User: The target is a plant germin-like protein. Its site comprises one loop and a few nearby residues, and the binder is an antibody Fv.

Target sequence: MALLQYPPGTVNPPHTHPRGTELLFIIEGTLEVGLVDTTNKLFTNVLYKGDIFAFPKGLVHFQINNDKYQTVTALAAFSSSNAGLVRLPNTLFNSSAPISDEVLEISFGVSGDVVKALRAQFA

Starting Fv: VH: QVQLQQSGPELVRPGVSVKISCKGSGYTFTSYYMHWVKQSHAESLEWIGVIFPGNGKANYNQKFKDKATMTVDISSSTAYLELARLTSEDSAIYYCARDDGYEADLQYWGQGTLVTVSS VL: DIVMTQTPKFLLVSAGDKVTITCKASQSVYKYFTWYQQKPGQSPKLLIYYASKRYTGVPDRFTGSGYGTDFTFTISTVQAEDLAVYFCQQLHGGKLTFGGGTKVEIK

Structure prediction before any mutation:
């Protein structure tokens, strides 16, 4: 189990846990969560103190604290002691050996200037 | 209509404390953040802090942590700012301002309370 | 703590001129950037939030832009009633910081 804190106005960007399902329990504050399933359908919910939400193994999900002033505190439990973590923006734009500009430009349908700007956010 | 009515001007001696008020009306007092802002000159706004009347929790500007205390009385829909051990540097106009915590910041402002610390 | 640098400090302009005010944050702030107008003898008034969104009732001659550290506020065609001090404000880590203000006077 892990104690999580979401500072005001912050996002835990889209990520996956490849080897474990996550249960999230809200201790204090209000947290918006999102989950994208394998049909590319987005599910969102607003969680209040005492609420619980499950992020199924391998699915892309995120959390955002929309409150400008208060921190959200939550407890996470995983179905595995080694659930893993893939943070999608970091993997795409800040991998240790870079994914080529060409792959990213074609994949996203954007110019090299946009790719350069995105990489700069993660330096 | 949303209104923030502040208490009247204060003329005080150095070394004493003052407590000024901001009464909120026309909205649910416990659902919106209340801020306090100091204005020493026309070109000087300083954020003192924010309090949430719904739970009484507050964030302070570190500069004001030993000077200012923010409180609320939900039964009267009133926010308070207490300024301790006043000096001439505390002479200013003090504003309360409301925001919802999610979208636009300081949407509604009180009329201001002039505090004058005379030597 | 974030330091806000607002420039210029003073502008003397003619009616019809374009006014441009800039604010620079010492650290990146997302889009939580706000502009206020304070006319003489009045409380501050919210004009622009989220860097570029006009608050209800604000004329479209007032615009804002920016992301990260550099933010700009523009009055496209200044009017006599726009004589005021303008303040930027950022939000970071649950705390607000104001810029030093820009006094706009009309000839």
């Amino acid at each position: 189990m892990a104690l999580l804190q979401y500072p005001p106005g912050t996002v835990n960007p889209p990520h996956t846990h490849p080897r474990g399902t996550e249960l999230l329990f809200i201790i204090e504050g209000t947290l918006e969560v999102g989950l994208v399933d394998t049909t590319n359908k987005l599910f969102t919910n607003v969680l209040y103190k005492g609420d619980i939400f499950a992020f199924p193994k391998g699915l892309v999900h995120f959390q955002i604290n929309n409150d400008k002033y208060q921190t959200v505190t939550a407890l996470a439990a995983f179905s595995s002691s080694n659930a893993g973590l893939v943070r999608l923006p970091n993997t795409l734009f800040n991998s240790s050996a870079p994914i080529s500009d060409e792959v990213l430009e074609i994949s996203f349908g954007v110019s090299g200037d946009v790719v350069k700007a995105l990489r700069a956010q993660f330096a | 209509q949303v209104q923030l009515q502040q208490s009247g001007p204060e003329l005080v001696r150095p070394g004493v404390s003052v407590k000024i008020s901001c009464k909120g009306s026309g909205y649910t007092f416990t659902s919106y953040y209340m801020h306090w802002v100091k204005q020493s000159h026309a070109e000087s706004l300083e954020w003192i802090g924010v309090i949430f009347p719904g739970n009484g929790k507050a964030n302070y500007n570190q500069k004001f942590k030993d000077k200012a205390t923010m409180t609320v009385d939900i039964s009267s829909s009133t926010a308070y700012l207490e300024l301790a051990r006043l000096t001439s540097e505390d002479s200013a106009i003090y504003y309360c301002a409301r925001d919802d915590g999610y979208e636009a910041d300081l949407q509604y402002w009180g009329q201001g309370t002039l505090v004058t610390v005379s030597s | 703590d974030i330091v806000m640098t607002q420039t210029p400090k003073f502008l003397l302009v003619s009616a019809g001129d374009k006014v441009t005010i800039t604010c620079k944050a010492s650290q990146s702030v997302y889009k939580y950037f706000t502009w206020y107008q304070q006319k003489p003898g009045q409380s501050p008034k919210l004009l622009i939030y989220y860097a570029s969104k006009r608050y209800t009732g604000v004329p479209d001659r007032f615009t804002g832009s920016g992301y990260g550290t550099d933010f700009t506020f523009t009055i496209s065609t200044v009017q006599a009633e726009d004589l005021a001090v303008y303040f930027c404000q950022q939000l970071h880590g649950g705390k607000l910081t104001f810029g030093g203000g820009t006094k706009v006077e009309i000839k």

How should I read the mutations?

Model: H: and L: mark the antibody's heavy and light chains, each numbered sequentially. Unprefixed residues are the target's, whose site includes the Asn66–Gln70 loop, Pro7–Thr10 and Glu28. Every structure and every effect on binding here is computed, not measured.

User: H:Tyr33 hydrogen-bonds to Asp67 and Gln70, L:Leu91 rests against Lys68 and Tyr69, and L:Leu96 grazes Tyr69. Does H:p.Tyr33Phe + L:p.Leu91Tyr + L:p.Leu96Gly affect binding at all?

Model: Yes, it is predicted to weaken it greatly, leaving no reliable binding mode. Losing the hydroxyl of H:Tyr33 may contribute, but the three effects cannot be separated.

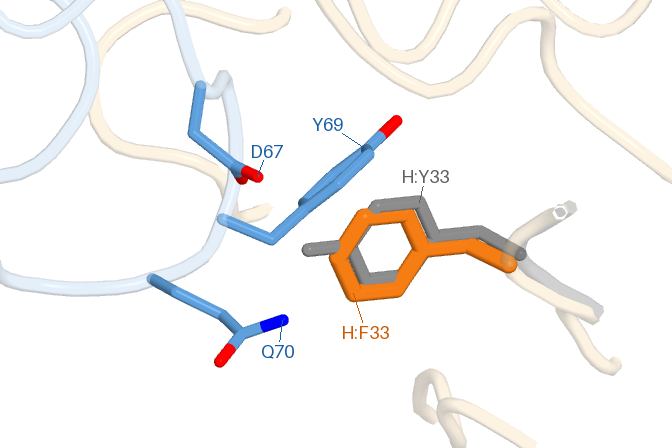
H:p.Tyr33Phe overlaid on the starting pose, with the old side chain gray, the new one orange, and target Asp67, Tyr69 and Gln70 blue. Dashes in these pictures mark polar contacts in a single prediction; the text goes by what most predictions agree on, which may be fewer bonds.

User: H:Phe52 grazes Gln70, H:Tyr102 lies against Asn66 and Asp67, and L:Gly94 skims Pro8, Lys68 and Tyr69. Is the Fv less sticky with H:p.Phe52Tyr + H:p.Tyr102Phe + L:p.Gly94Asn?

Model: Yes, less sticky in the prediction. H:Phe102 keeps the packing and H:Tyr52 stays marginal. L:Asn94 presses on Pro8 and Tyr69 while L:Leu91 leaves Tyr69, which may reflect crowding.

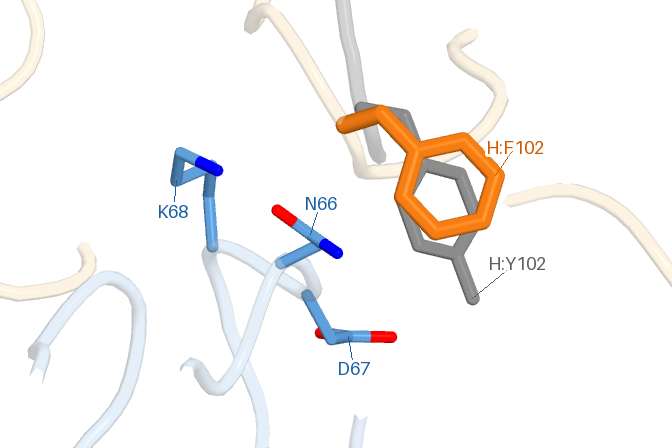
H:p.Tyr102Phe beside Asn66, Asp67 and Lys68.

User: L:Gly94 and L:Leu96 both lightly touch Tyr69. Does L:p.Gly94Phe + L:p.Leu96Arg hurt binding?

Model: Yes, predicted binding suffers badly, and no dependable complex emerges. There may be too little room near Tyr69 for these larger side chains.

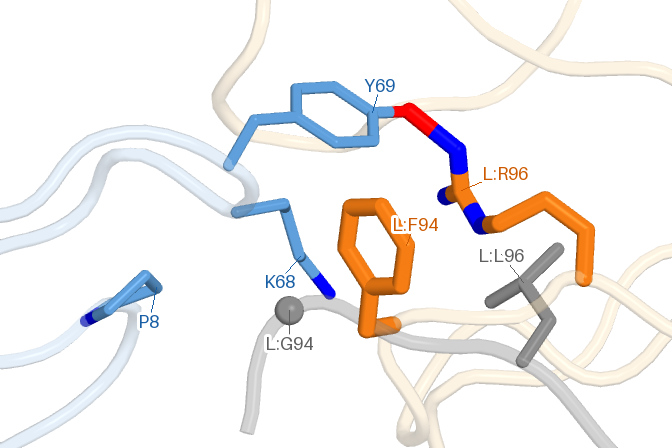
L:p.Gly94Phe + L:p.Leu96Arg with Pro8, Lys68 and Tyr69.

User: Does the Fv bind better with H:p.Phe52Tyr alone, where the ring just reaches Gln70?

Model: No, it is predicted to bind about the same, so the starting design remains the current lead. Tyrosine also only grazes Gln70, suggesting that its two companions caused the earlier loss.

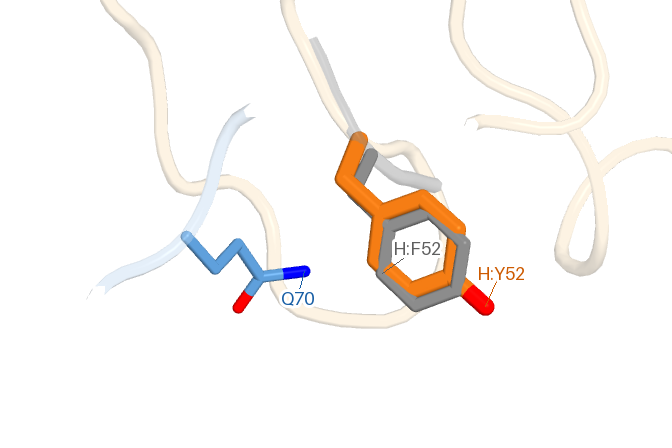
H:p.Phe52Tyr beside Gln70.

User: H:Tyr102 lies against Asn66 and Asp67, L:Gly93 has no lasting contact, and L:Leu96 grazes Tyr69. Weaker or stronger with H:p.Tyr102Asn + L:p.Gly93Leu + L:p.Leu96Ile?

Model: Stronger, as modelled, and this variant becomes the current lead. H:Asn102 loses the packing but bonds to Lys68 through its backbone. L:Leu93 brushes Pro7, Pro8 and Thr10, and L:Ile96 grazes Tyr69. The light chain may fit better, though no mutation is isolated.

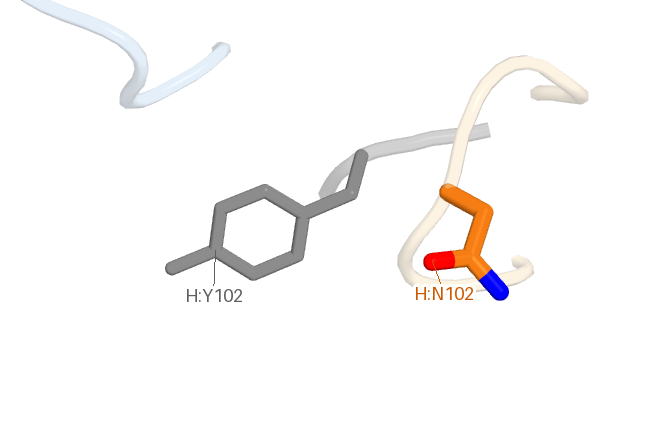
H:p.Tyr102Asn, with the old binder overlaid on the new pose and no target residue close enough to draw.

User: H:Gly56 has no stable contact, while L:Leu91 rests against Lys68 and Tyr69. Does H:p.Gly56Asp + L:p.Leu91Val do anything to binding?

Model: Yes, it strengthens predicted binding, and both mutations join the current lead. H:Asp56 stays off the target, and L:Val91 keeps the Lys68 contact. Lys68 loses salt bridges to H:Asp99 and H:Asp105 but gains backbone hydrogen bonds with H:Gly101 and L:Gly94, plus packing from L:Tyr32. The smaller valine may let the target loop settle differently, although H:Asp56 could contribute.

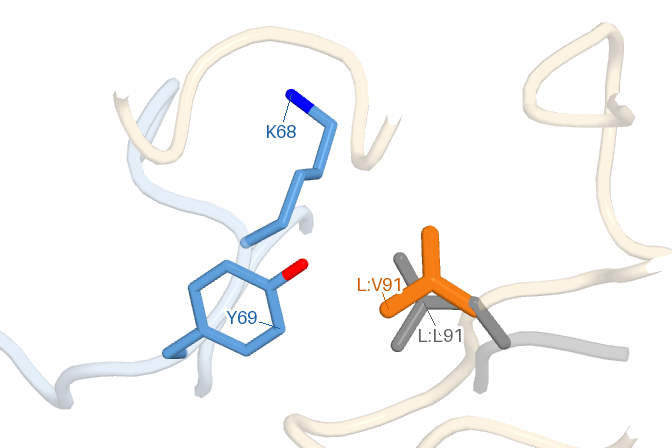
L:p.Leu91Val beside Lys68 and Tyr69.

User: H:Asp99 touches Tyr69 and hydrogen-bonds to it. Does H:p.Asp99Ser make the Fv less sticky?

Model: Yes, far less sticky by prediction, with no trustworthy pose. Serine is probably too short to replace the carboxylate as a partner for Tyr69.

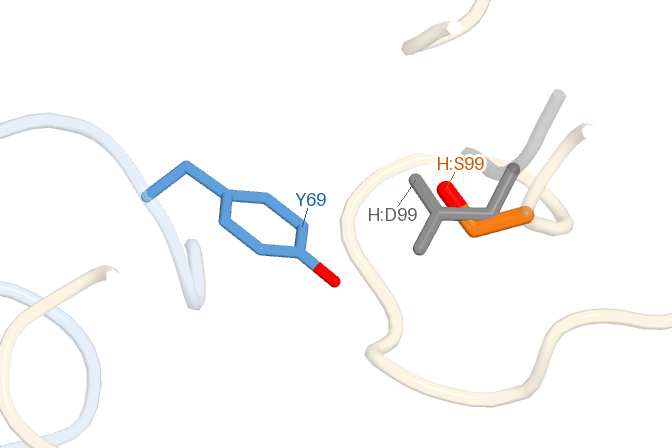
H:p.Asp99Ser beside Tyr69.

User: H:Asp99 holds Tyr69, L:Val91 contacts Lys68, and L:Leu93 brushes Pro7, Pro8 and Thr10. Does H:p.Asp99Asn + L:p.Val91Ala + L:p.Leu93Arg hurt binding?

Model: Yes, severely in the model. The pose changes, H:Asn99 bonds to Gln70 instead, and neither new light-chain residue holds a contact. Both replacements of H:Asp99 fit a need for its carboxylate, though here the blame may be shared.

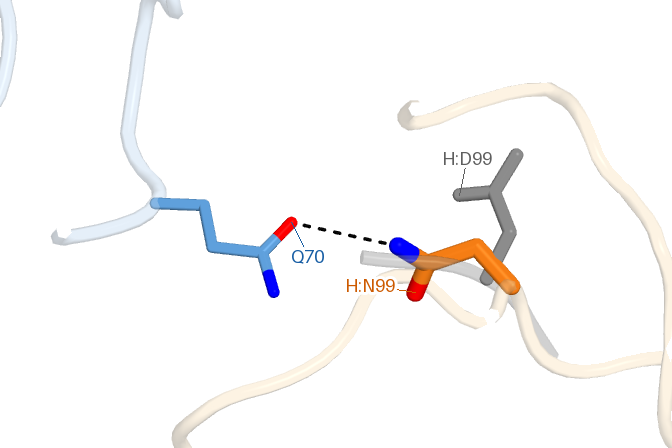
H:p.Asp99Asn beside Gln70, with the old binder overlaid on the new pose.

User: H:Lys57 forms a salt bridge with Glu28, L:Tyr32 leans on Lys68, and L:Leu93 skims the Pro7 patch. Is binding better with H:p.Lys57Asn + L:p.Tyr32Phe + L:p.Leu93Thr?

Model: No, it is expected to be far worse, and the Fv finds no convincing placement. A charge, a hydroxyl and some hydrophobic surface go together, so the cause is unclear.

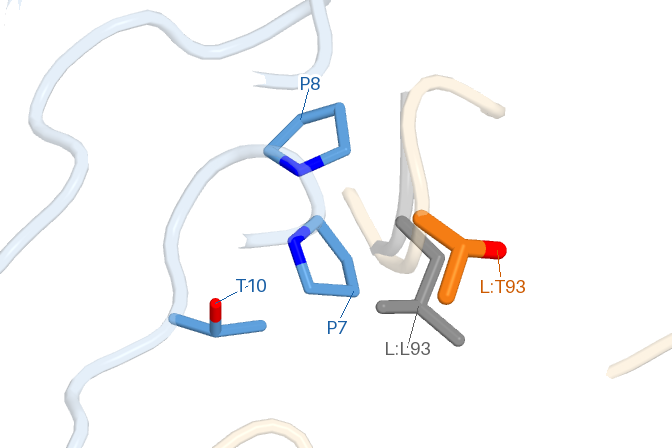
L:p.Leu93Thr with Pro7, Pro8 and Thr10.

User: L:Leu93 only brushes Pro7, Pro8 and Thr10. Weaker or stronger with L:p.Leu93Ile?

Model: Much weaker, as computed. L:Ile93 packs against Pro7 and H:Asp105 regains its salt bridge, but L:Val91 loses Lys68. Branching next to the backbone may distort this light-chain loop.

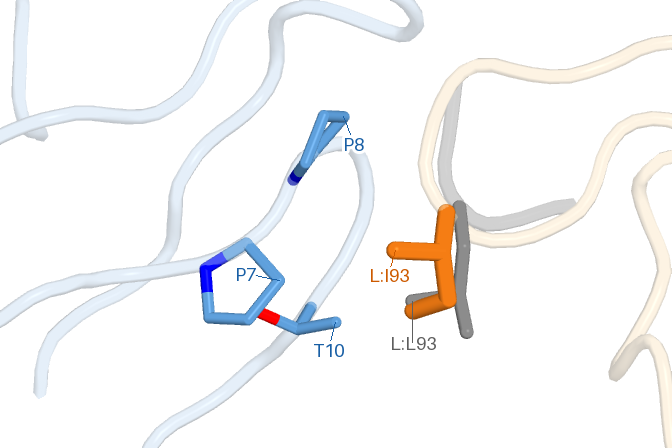
L:p.Leu93Ile with Pro7, Pro8 and Thr10.

User: H:Val50 and L:Ile96 now both sit against Tyr69, and L:Tyr32 against Lys68. Does H:p.Val50Met + L:p.Tyr32Gln + L:p.Ile96Leu change binding at all?

Model: Yes, it sharply weakens predicted binding, and no reliable complex forms. Methionine might crowd Tyr69, or glutamine might support Lys68 less well than a ring.

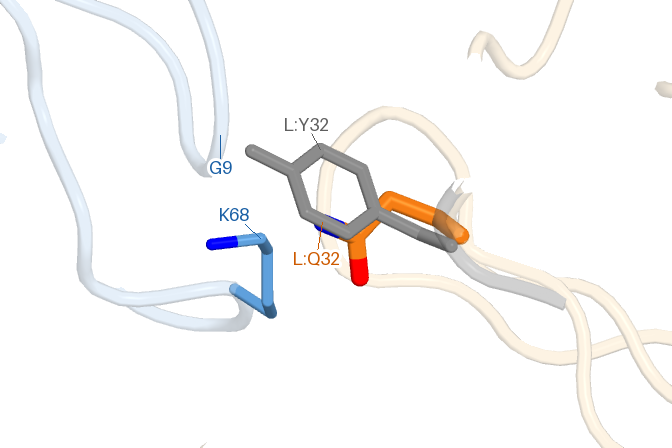
L:p.Tyr32Gln overlaid on the earlier pose, with Gly9 and Lys68.

User: H:Asn102 bonds to Lys68 through its backbone. Is the Fv less sticky with the reversion H:p.Asn102Tyr?

Model: No, it is predicted to be stickier, and this becomes the current lead. Tyrosine keeps the backbone bond and adds packing against Asn66. The earlier gain alongside asparagine therefore probably comes from L:Leu93, L:Ile96 or both.

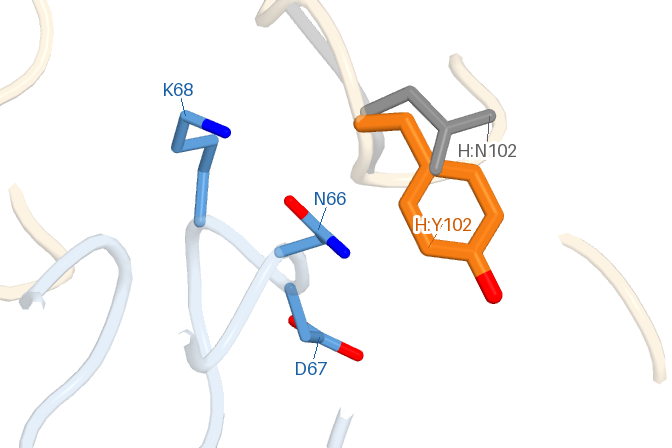
H:p.Asn102Tyr beside Asn66, Asp67 and Lys68.

User: L:Gly94 shares a backbone hydrogen bond with Lys68. Does L:p.Gly94Asp hurt binding?

Model: Yes, modelled binding falls steeply, with no credible pose. Such a close approach probably needs glycine's small size or flexibility, consistent with the asparagine and phenylalanine variants.

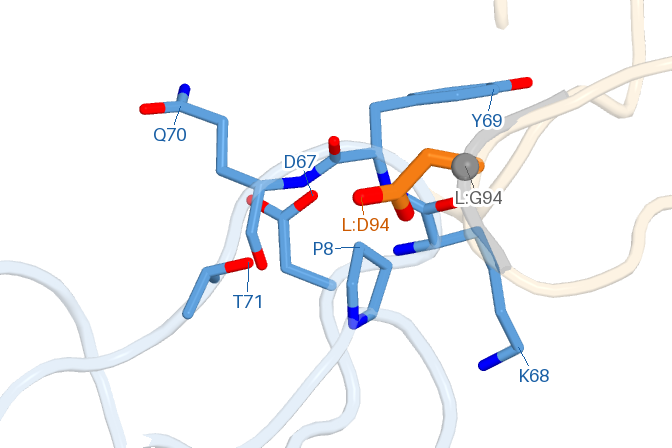
L:p.Gly94Asp overlaid on the earlier pose, with Pro8 and Asp67 through Thr71.

User: L:Tyr32 leans on Lys68. Does the Fv bind better with L:p.Tyr32Phe alone?

Model: No, far worse in the prediction. The ring contacts Gly9 instead, while Lys68 regains salt bridges to H:Asp99 and H:Asp105. The hydroxyl may help position the ring, and the charge pairs apparently do not compensate.

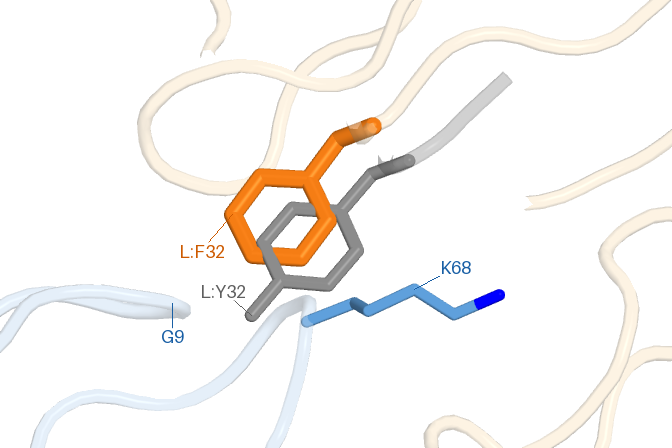
L:p.Tyr32Phe with Gly9 and Lys68.

User: H:Tyr33 bonds to Asp67 and Gln70, H:Tyr102 contacts Asn66 and Lys68, and H:Ala104 grazes Tyr69. Weaker or stronger with H:p.Tyr33Pro + H:p.Tyr102Phe + H:p.Ala104Phe?

Model: Far weaker by prediction, without a dependable pose. Proline cannot supply the ring packing or hydroxyl of H:Tyr33, a plausible cause, though either phenylalanine could also hurt.

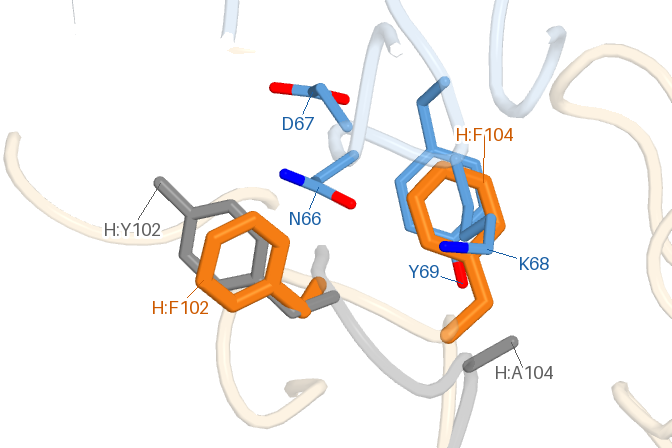
H:p.Tyr102Phe + H:p.Ala104Phe overlaid on the earlier pose, with Asn66 through Tyr69.

User: H:Asn55 hydrogen-bonds to Gln70, and H:Tyr102 contacts Asn66 and Lys68. Does H:p.Asn55Phe + H:p.Tyr102Phe do anything to binding?

Model: Yes, it greatly weakens computed binding. H:Phe102 keeps both contacts, whereas H:Phe55 merely grazes Gln70. The lost hydrogen bond is the likelier cause, but neither mutation is tested alone.

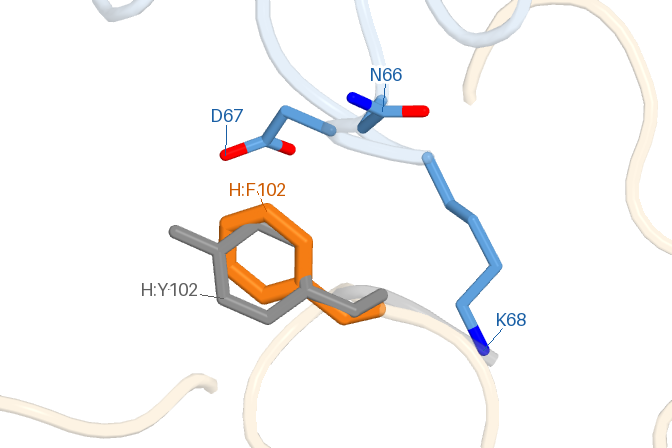
H:p.Tyr102Phe with Asn66, Asp67 and Lys68.

User: H:Tyr102 lies against Asn66, and L:Val91 against Lys68. Does H:p.Tyr102Leu + L:p.Val91Pro make the Fv less sticky?

Model: Yes, much less sticky, as modelled. H:Leu102 keeps the backbone bond to Lys68 but loses Asn66, and L:Pro91 scarcely reaches Lys68. Thinner packing at both places may explain it.

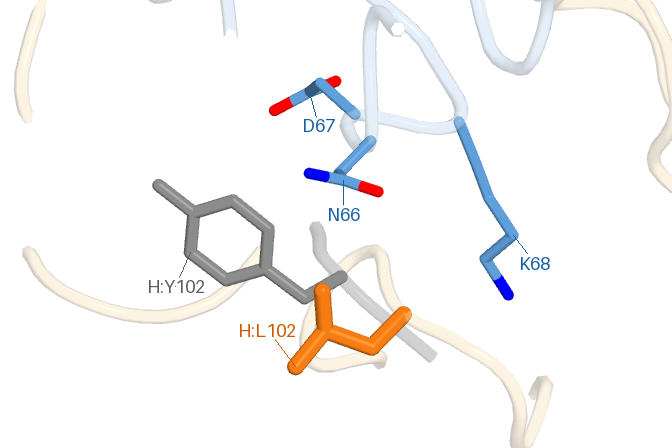
H:p.Tyr102Leu with Asn66, Asp67 and Lys68.

User: Which design comes out best overall?

Model: The one with H:Tyr102 restored, which differs from the start by H:p.Gly56Asp + L:p.Leu91Val + L:p.Gly93Leu + L:p.Leu96Ile. It is predicted to bind far better than the start, with a confidently modelled interface.

Final Fv: VH: QVQLQQSGPELVRPGVSVKISCKGSGYTFTSYYMHWVKQSHAESLEWIGVIFPGNDKANYNQKFKDKATMTVDISSSTAYLELARLTSEDSAIYYCARDDGYEADLQYWGQGTLVTVSS VL: DIVMTQTPKFLLVSAGDKVTITCKASQSVYKYFTWYQQKPGQSPKLLIYYASKRYTGVPDRFTGSGYGTDFTFTISTVQAEDLAVYFCQQVHLGKITFGGGTKVEIK

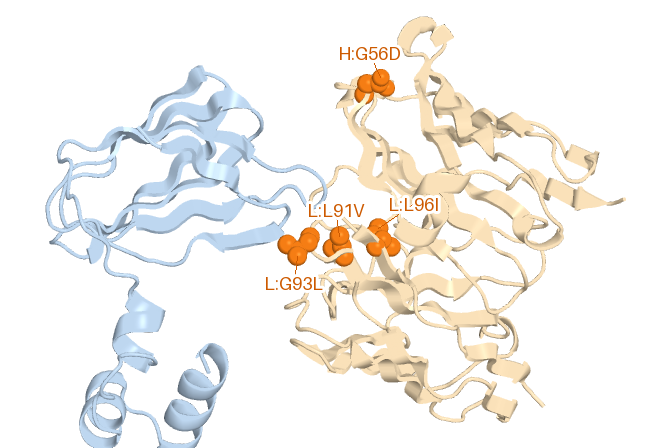
The final complex, with the target pale blue, the binder pale orange and the side chains that differ from the start as orange spheres.

User: What does this target want from a binder?

Model: The predictions favor a close fit around its Asn66–Gln70 loop. Tyr69 takes hydrogen bonds from H:His35, H:Asn59 and the carboxylate of H:Asp99, with compact hydrophobic support from H:Val50 and L:Ile96. Lys68 rests against L:Tyr32 and L:Val91, its backbone held by H:Gly101 and L:Gly94. H:Tyr33 offers a polar partner to Asp67 and, with H:Asn55, to Gln70, while the ring of H:Tyr102 covers Asn66. Near Pro7, L:Leu93 is preferred to isoleucine.

The predictions argue against shortening H:Asp99, giving L:Gly94 a side chain, removing the hydroxyl of L:Tyr32, or trading packing on Lys68 for salt bridges. Less certainly, since those mutations come only in combinations, they also disfavor replacing H:Tyr33 or H:Asn55 and adding bulk around Tyr69.